# Antibody Fv mutants against YjbC

The target is the putative acetyltransferase YjbC from Bacillota.

Target sequence: MQFKRITSKKDIYFDKLMEIYNYSFPEFERRTLNDQIEVLKNKNYKCTIVYEDNILIGIILYWEFENYKYIEHLAINKDFRGQSYGSKILKDFCSDNKIIILEIDPPIDEISIKRLNFYERLGFIMQEFDHIHPPYRKIYKGHKLKIMSFKRELLKKEYDKFNKFLEYEIMKYSECNN

Starting Fv, numbered sequentially along each chain: VH: EVKLLESGPGLVQPSQTLSLTCTVSGFSYTARRPSWVRQPPGKGLEWIAAILSGGSTLYNSALKSRLSINRDTSKSQVFLKMNSLQTEDTAIYFCTRLNPVGIMEYWGPGTMVTVSS VL: DIQMTQSPPSLSASLGDKVTITCQASQDIILRLAWYQQKPGKAPRQLIRYAILSGLGTPSRFSGSGSGRDFSFSISNVASEDIASYYCLQTNKGWTFGAGTKLEIK

In silico complex, binder last:
């Protein structure tokens, strides 16, 4: 599998990336198109496609800062779901010594519990922080999520540093802050 | 891998104070979210005490007035103190570690405490 | 305090049987329930977490179901190594074990 970072809307893969992004995430979890174009310019934002033999397998949209990696969005091309590509991408992504963070829905129903189990089997550990993701769009409010970290627990100060970066650097690319 | 090992006095007399130590070893943070569970001979499991992620303590309400849980994270040790022992306090005492959502994921082998004159 | 009512207190089964153990919580605990197996002289081992998920290394013949206040644990195809006591544990407010169920093989 090959990974390629997209840095502008002029990239030949941009339209296909946006197609997967738009059908994979509900509107309240997505930036507007203009905000998504603007965030590509940020050096910390790694808007990344995963492909094999010129076929787009999936996308992993993540942030890298200091010794952190934060997976903001991960999606598999719907034509290739059910073939363990999500776990293959994550195993490669998690092969370094950085603090790796993602968010999941609180595990309150069978769907959210199955998602928790998927990440736990890969080595992620759910954390008990009172975490709210800010909204991407004016019409929505922030929503409660659970933090997961790869193969380690987070100290409060480590979570606070991540959450400050989320609030001030990541979410400045939202309708609420532009 | 996290490992837990309890140590204690074995035999104590009624009215004395029980002091138990759990030594935590392994690759991850030690002594995080510790908990104690006891089991009287031939009976069921009873949760006793825990230290939560934020450092606050929680006790079984029936035992709270007699209990103290503490830890020393620099030594990877967890301590349980129980005052005013009675013969009913005879049990195997297990040290456990909670995951962040309160599941008892790791257990020590337990240490037997007999309260008898 | 949340009380847990576990039934039955004991079971006798033949090899290959399916057995079911129940726990009822005194109030809604969503899915915050675990099932433990304890063999004589051993520490408990987690079999089921979040009411429905198998722990790592849990044989597929062990299963959990339920939500809210009513929970079930089943062993399909009971084997001789399943001779043990089984406990539910609620983890929603503090920690409360059920009274336990002793499984014996006829």
């Amino acid at each position: 599998m090959q990974f390629k970072r997209i840095t502008s809307k002029k990239d030949i893969y941009f339209d296909k990336l946006m197609e997967i992004y738009n059908y994979s995430f509900p509107e309240f979890e997505r930036r507007t198109l203009n905000d998504q174009i603007e965030v590509l310019k940020n050096k910390n934002y790694k808007c990344t496609i995963v492909y094999e033999d010129n076929i787009l397998i999936g996308i992993i949209l993540y942030w890298e800062f200091e010794n952190y990696k934060y997976i903001e969005h991960l999606a598999i091309n719907k034509d290739f779901r059910g073939q363990s590509y999500g776990s293959k991408i994550l195993k490669d992504f998690c092969s370094d010594n950085k603090i790796i963070i993602l968010e999941i829905d609180p595990p309150i129903d069978e769907i959210s519990i199955k998602r928790l189990n998927f990440y736990e089997r890969l080595g992620f550990i759910m954390q008990e922080f009172d975490h709210i993701h800010p909204p991407y769009r004016k019409i929505y409010k922030g929503h409660k999520l659970k933090i997961m970290s790869f193969k380690r627990e987070l100290l409060k100060k480590e979570y606070d540093k991540f959450n400050k970066f989320l609030e001030y650097e990541i979410m400045k690319y939202s309708e609420c802050n532009n | 891998e996290v490992k837990l090992l309890e140590s204690g006095p074995g035999l104590v007399q009624p009215s004395q104070t029980l002091s138990l130590t759990c030594t935590v070893s392994g690759f991850s943070y030690t002594a995080r979210r510790p908990s104690w569970v006891r089991q009287p001979p031939g009976k069921g499991l009873e949760w006793i005490a825990a230290i939560l992620s934020g450092g606050s303590t929680l006790y079984n309400s029936a035992l709270k007035s007699r209990l103290s849980i503490n830890r020393d994270t620099s030594k990877s040790q967890v301590f349980l103190k129980m005052n005013s022992l009675q013969t009913e306090d005879t049990a195997i005492y297990f040290c456990t570690r909670l995951n962040p959502v309160g599941i008892m994921e790791y257990w020590g082998p337990g240490t037997m405490v007999t309260v008898s004159s | 305090d949340i009380q847990m009512t576990q039934s039955p207190p004991s079971l006798s089964a033949s090899l290959g049987d399916k057995v079911t153990i129940t726990c009822q919580a005194s109030q809604d605990i969503i899915l915050r329930l675990a099932w433990y197996q304890q063999k004589p002289g051993k520490a408990p081992r987690q079999l089921i977490r979040y009411a429905i998920l198998s722990g790592l290394g849990t044989p597929s013949r062990f299963s959990g179901s339920g939500s809210g206040r009513d929970f079930s644990f089943s062993i399909s195809n009971v084997a001789s190594e399943d001779i043990a006591s089984y406990y539910c544990l609620q983890t929603n407010k503090g920690w409360t074990f059920g009274a336990g169920t002793k499984l014996e093989i006829k």

All structures and outcomes here were computed rather than measured, with each effect judged by comparing how predicted interfaces scored.

## Light Y50K

Light Y50K lowered predicted affinity relative to the starting design, the initial baseline. In CDR-L2, the tyrosine had rested against target I113 and L116, whereas the lysine mutant could not be placed reliably. A flexible, charged side chain was probably a poor substitute for a ring on this hydrophobic helix face.

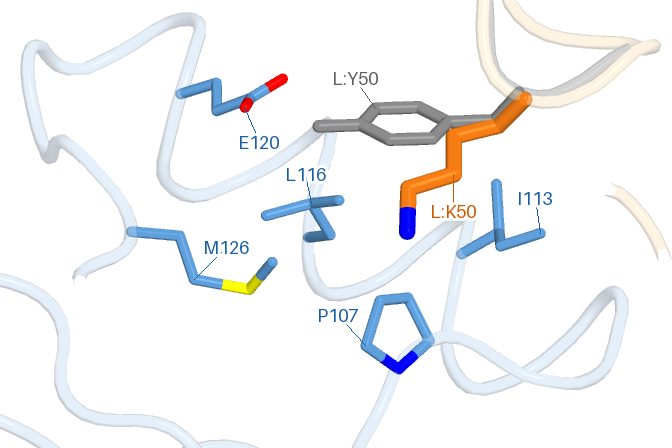
Light Y50K overlaid on the earlier pose near target I113, L116 and E120, with the old side chain gray, the new one orange and target residues blue. Only one of the repeated predictions is pictured each time, with dashes for its possible hydrogen bonds; the text goes by what most predictions agree on, which may be fewer bonds.

## Heavy S53T

With heavy S53T, the score was essentially unchanged. The CDR-H2 serine had no consistent partner, while threonine, one methyl group larger, reached target E128. That contact brought no evident benefit, so serine stayed.

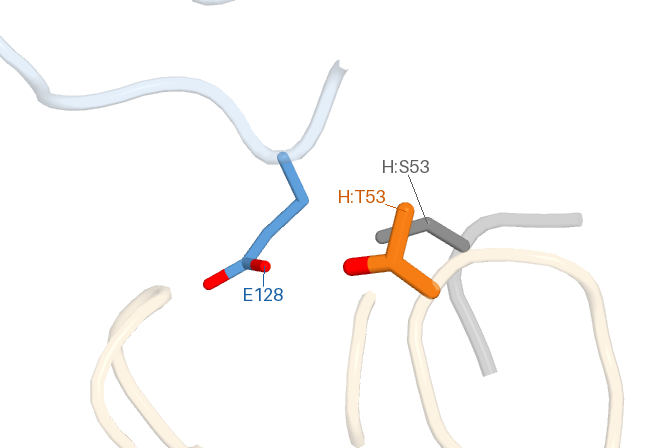
Heavy S53T beside target E128.

## Heavy A31L/V101M

The double mutant heavy A31L/V101M was superior by the score and became the baseline. Position 31 in CDR-H1 made no lasting target contact as either residue. In CDR-H3, valine had touched only target M126, while the longer methionine also reached P107. Fuller coverage of this nonpolar patch is a plausible explanation, but neither swap was tested alone.

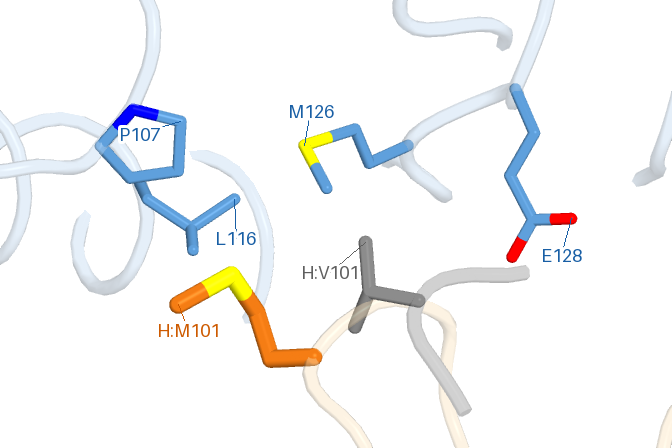
Heavy V101M with target P107, L116, M126 and E128.

## Heavy N99D

Predicted affinity rose with heavy N99D, which was carried forward. This CDR-H3 residue hardly met the target, grazing E120 as asparagine and M126 as aspartate.

The larger changes were elsewhere. Heavy R32 moved its salt bridge from target E153 to E128, and light Y50 gained contact with target P107. Heavy R33 lost its bridge to target E153, and light R49 its hydrogen bond to target N117. The aspartate may have acted indirectly, by shifting how the loops sat.

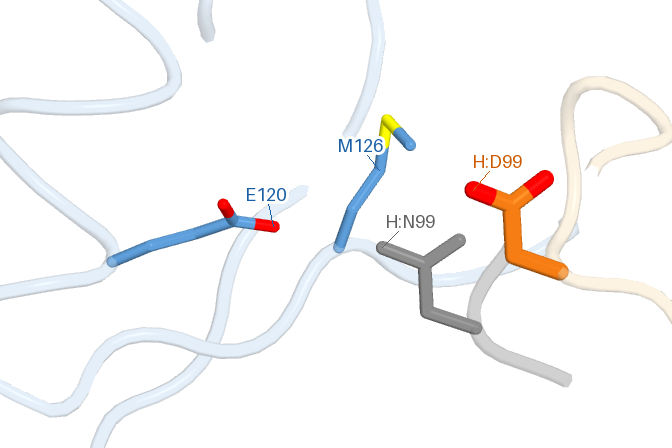
Heavy N99D near target E120 and M126.

## Heavy S53T on the N99D background

On this baseline, heavy S53T was inferior by the score and was dropped. Serine now brushed target E128, and threonine pressed more fully against it, while heavy R32 regained a salt bridge to target E153. The methyl may have crowded the glutamate that heavy R32 had begun using, though the contacts do not settle this.

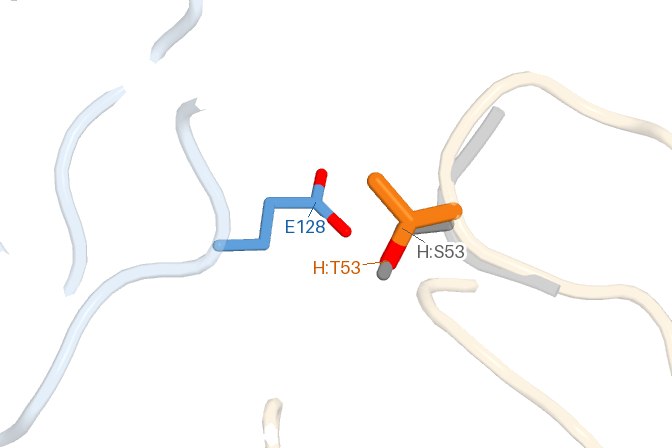
Heavy S53T and target E128 on the N99D background.

## Heavy M101T

Heavy M101T gave much lower predicted affinity, so methionine remained. Threonine kept the contact with target M126 but lost P107. Heavy R32 also left target E128, and both it and heavy R33 bridged to target E153 again. Like the original valine, threonine is short and branched, which suggests that spanning this patch takes a longer nonpolar side chain.

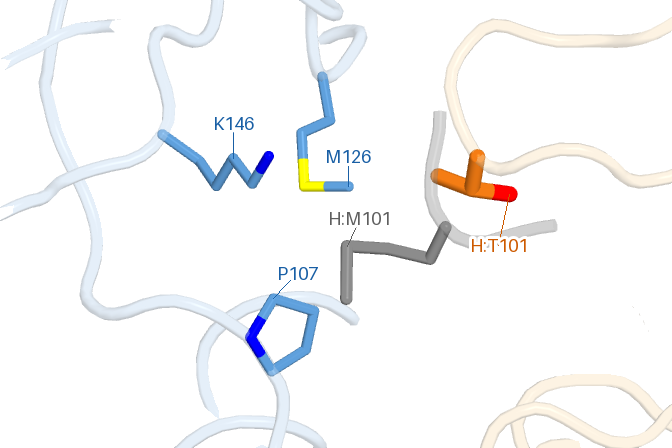
Heavy M101T with target P107, M126 and K146.

## Heavy Y29F

Swapping in heavy Y29F made no appreciable difference to the score, and the baseline stood. The CDR-H1 tyrosine lay against target E153 and L155; phenylalanine kept both and added L154. The hydroxyl therefore appeared dispensable.

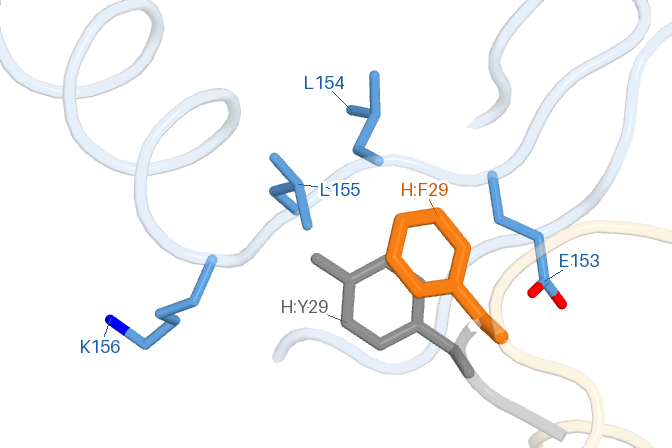
Heavy Y29F along target E153, L154, L155 and K156.

## Light L53P/S54R

Light L53P/S54R was far inferior by the score and was discarded. In CDR-L2, the leucine had contacted target I113 and N117, while the serine had no regular partner. The mutant's binding position was too uncertain to read contacts from. Proline could have removed useful packing or distorted the loop, but its effect cannot be separated from the arginine's.

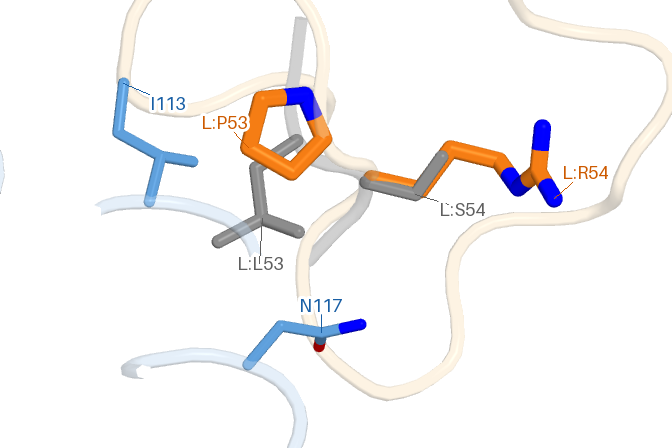
Light L53P/S54R overlaid on the earlier pose, with target I113 and N117.

## Heavy Y29D

Predicted affinity fell sharply with heavy Y29D, leaving the baseline as it was. The ring that had covered target E153 and L155 was gone, and no dependable pose emerged. Aspartate offers little nonpolar surface and would put a negative charge near a glutamate, either of which could explain why it fared so differently from phenylalanine.

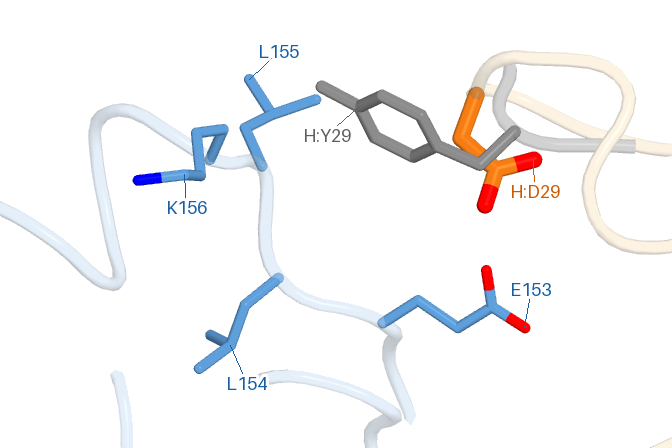
Heavy Y29D near target E153, L154, L155 and K156.

## Light S54K

The light S54K mutant scored about level with the baseline and was not kept. Neither serine nor lysine engaged the target consistently, although heavy R32 picked up a salt bridge to target E153. Tolerance of a positive charge here hints that proline was the greater problem in light L53P/S54R.

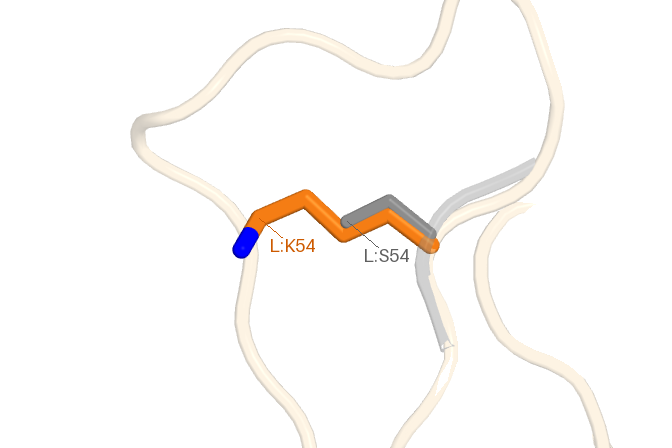
Light S54K, with no target residue close enough to be drawn.

## Heavy R32S

For heavy R32S, predicted affinity was much lower, and the arginine was retained. From CDR-H1 it had lain against target E128, formed a salt bridge with it and hydrogen-bonded to the L154 backbone. Serine only skimmed E128, and heavy Y29 also lost its contacts with target E153 and L155. The arginine's length and charge seemed to anchor this part of the loop.

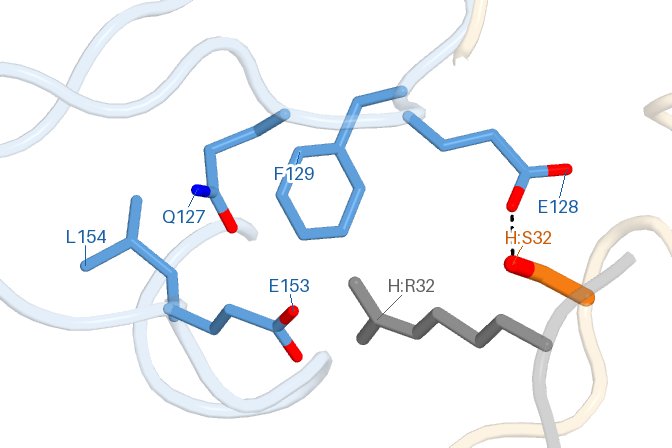
Heavy R32S with target Q127, E128, F129, E153 and L154.

## Heavy Y29S/P100V

Combining heavy Y29S/P100V produced a far inferior score, and neither swap was kept. Serine lost the tyrosine's contacts with target E153 and L155, while valine preserved the CDR-H3 proline's contacts with target M126, Q127 and E128.

Heavy R32 shifted its packing from target E128 to E153 and bridged to the latter. Light Y50 lost target P107, and light R49 regained its hydrogen bond to target N117. Losing the ring would fit the heavy Y29D result, but losing proline's rigidity may also have mattered.

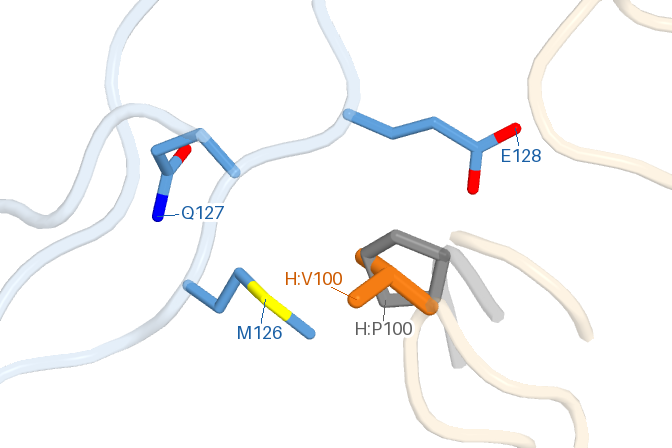
Heavy P100V against target M126, Q127 and E128.

## Light L31M

Light L31M raised predicted affinity and joined the baseline. Both leucine and methionine contacted target D109 and I113 from CDR-L1, but neighboring light I30 now reached target I108. The unbranched, more flexible methionine perhaps let the loop settle closer.

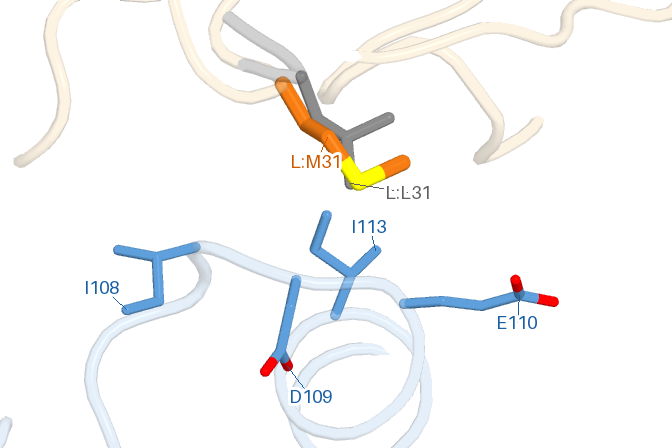
Light L31M with target I108, D109, E110 and I113.

## Heavy R33S

The score held roughly steady with heavy R33S, so the baseline was unchanged. This CDR-H1 arginine had by now formed a salt bridge with target E128, which serine replaced with a hydrogen bond. Heavy R32 moved its backbone hydrogen bond from target L154 to M126. A neutral polar partner apparently sufficed at 33, unlike at 32.

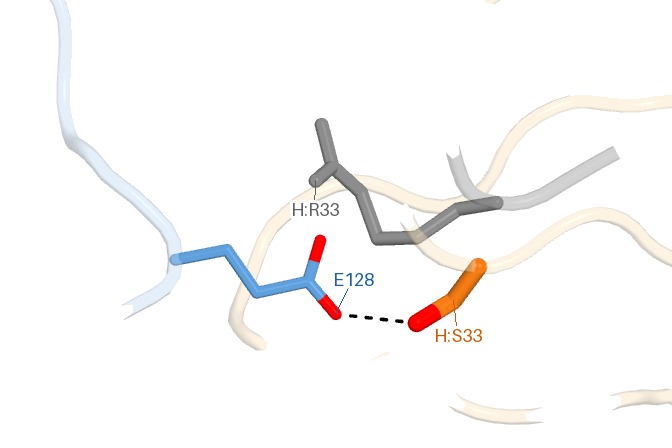
Heavy R33S beside target E128.

## Light R49H

Light R49H cut predicted affinity substantially and was not adopted. This framework arginine had formed a salt bridge with target E120, whereas histidine made only a hydrogen bond to it. Histidine is shorter and mostly uncharged at neutral pH, so the loss of charge pairing is a likely cause.

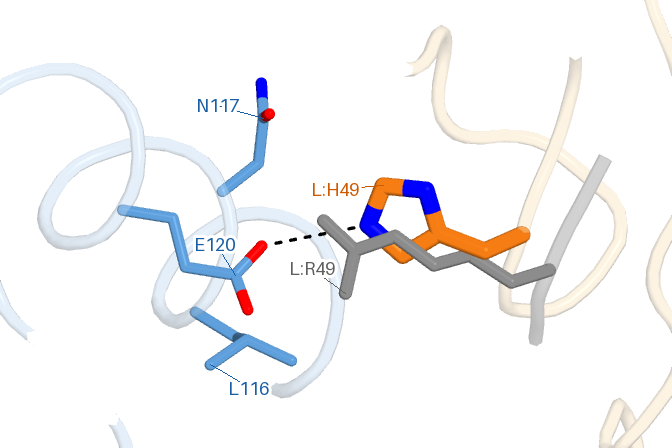
Light R49H with target L116, N117 and E120.

## Light R32L

By the score, light R32L was superior, and it was carried forward. The CDR-L1 arginine had no stable target contact, and leucine made only glancing contact with target P107. That alone explains little, though removing an unpaired charge beside a nonpolar patch may have helped.

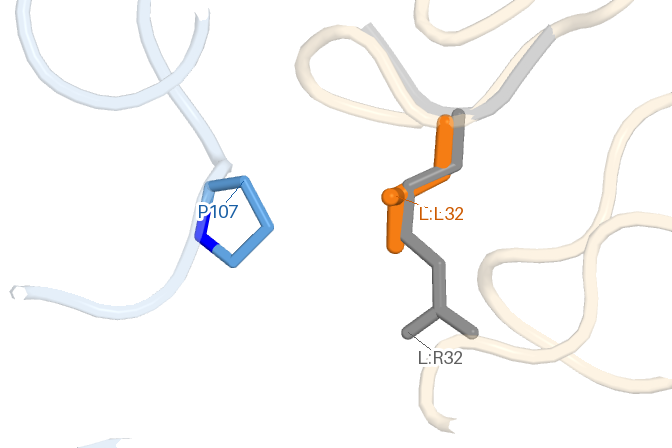
Light R32L near target P107.

## The resulting design

The best design combined heavy A31L/N99D/V101M with light L31M/R32L. Its predicted affinity was much higher than that of the starting Fv, and its interface was modelled with confidence.

Final sequence: VH: EVKLLESGPGLVQPSQTLSLTCTVSGFSYTLRRPSWVRQPPGKGLEWIAAILSGGSTLYNSALKSRLSINRDTSKSQVFLKMNSLQTEDTAIYFCTRLDPMGIMEYWGPGTMVTVSS VL: DIQMTQSPPSLSASLGDKVTITCQASQDIIMLLAWYQQKPGKAPRQLIRYAILSGLGTPSRFSGSGSGRDFSFSISNVASEDIASYYCLQTNKGWTFGAGTKLEIK

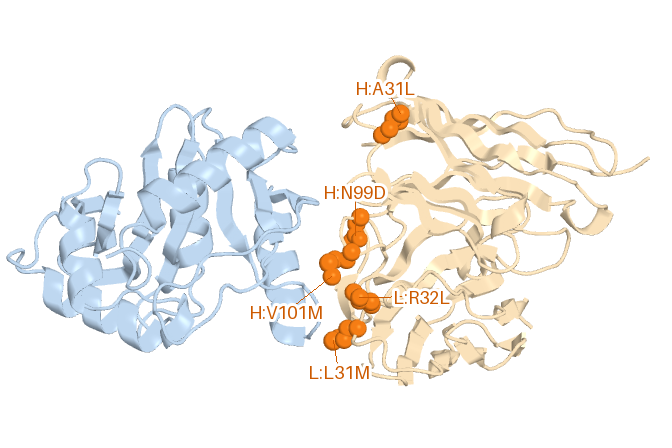
The final complex, with the target pale blue, the binder pale orange and side chains differing from the start as orange spheres.

## What the predictions favor against YjbC

The predictions favored nonpolar coverage of target P107, I108, I113, L116 and M126. That meant a long side chain at heavy 101, methionine at light 31 and the ring of light Y50, with leucine preferred to arginine at light 32. Heavy P100 and light I30, I52 and L53 added packing, though none was changed alone.

The acidic residues favored well-placed arginines: heavy R32 for target E128 and light R49 for target E120. Heavy R97 also bridged to target E153 but was never varied. Aspartate was preferred to asparagine at heavy 99, and a ring was favored at heavy 29, although in the final model heavy F27 and S28 made the nearby contacts instead.

Heavy 33 tolerated serine, and light 54 tolerated lysine. The predictions argued against shortening heavy R32, heavy M101 or light R49, replacing the rings at heavy 29 or light 50 with charged residues, enlarging heavy S53 to threonine, and combining proline at light 53 with arginine at light 54.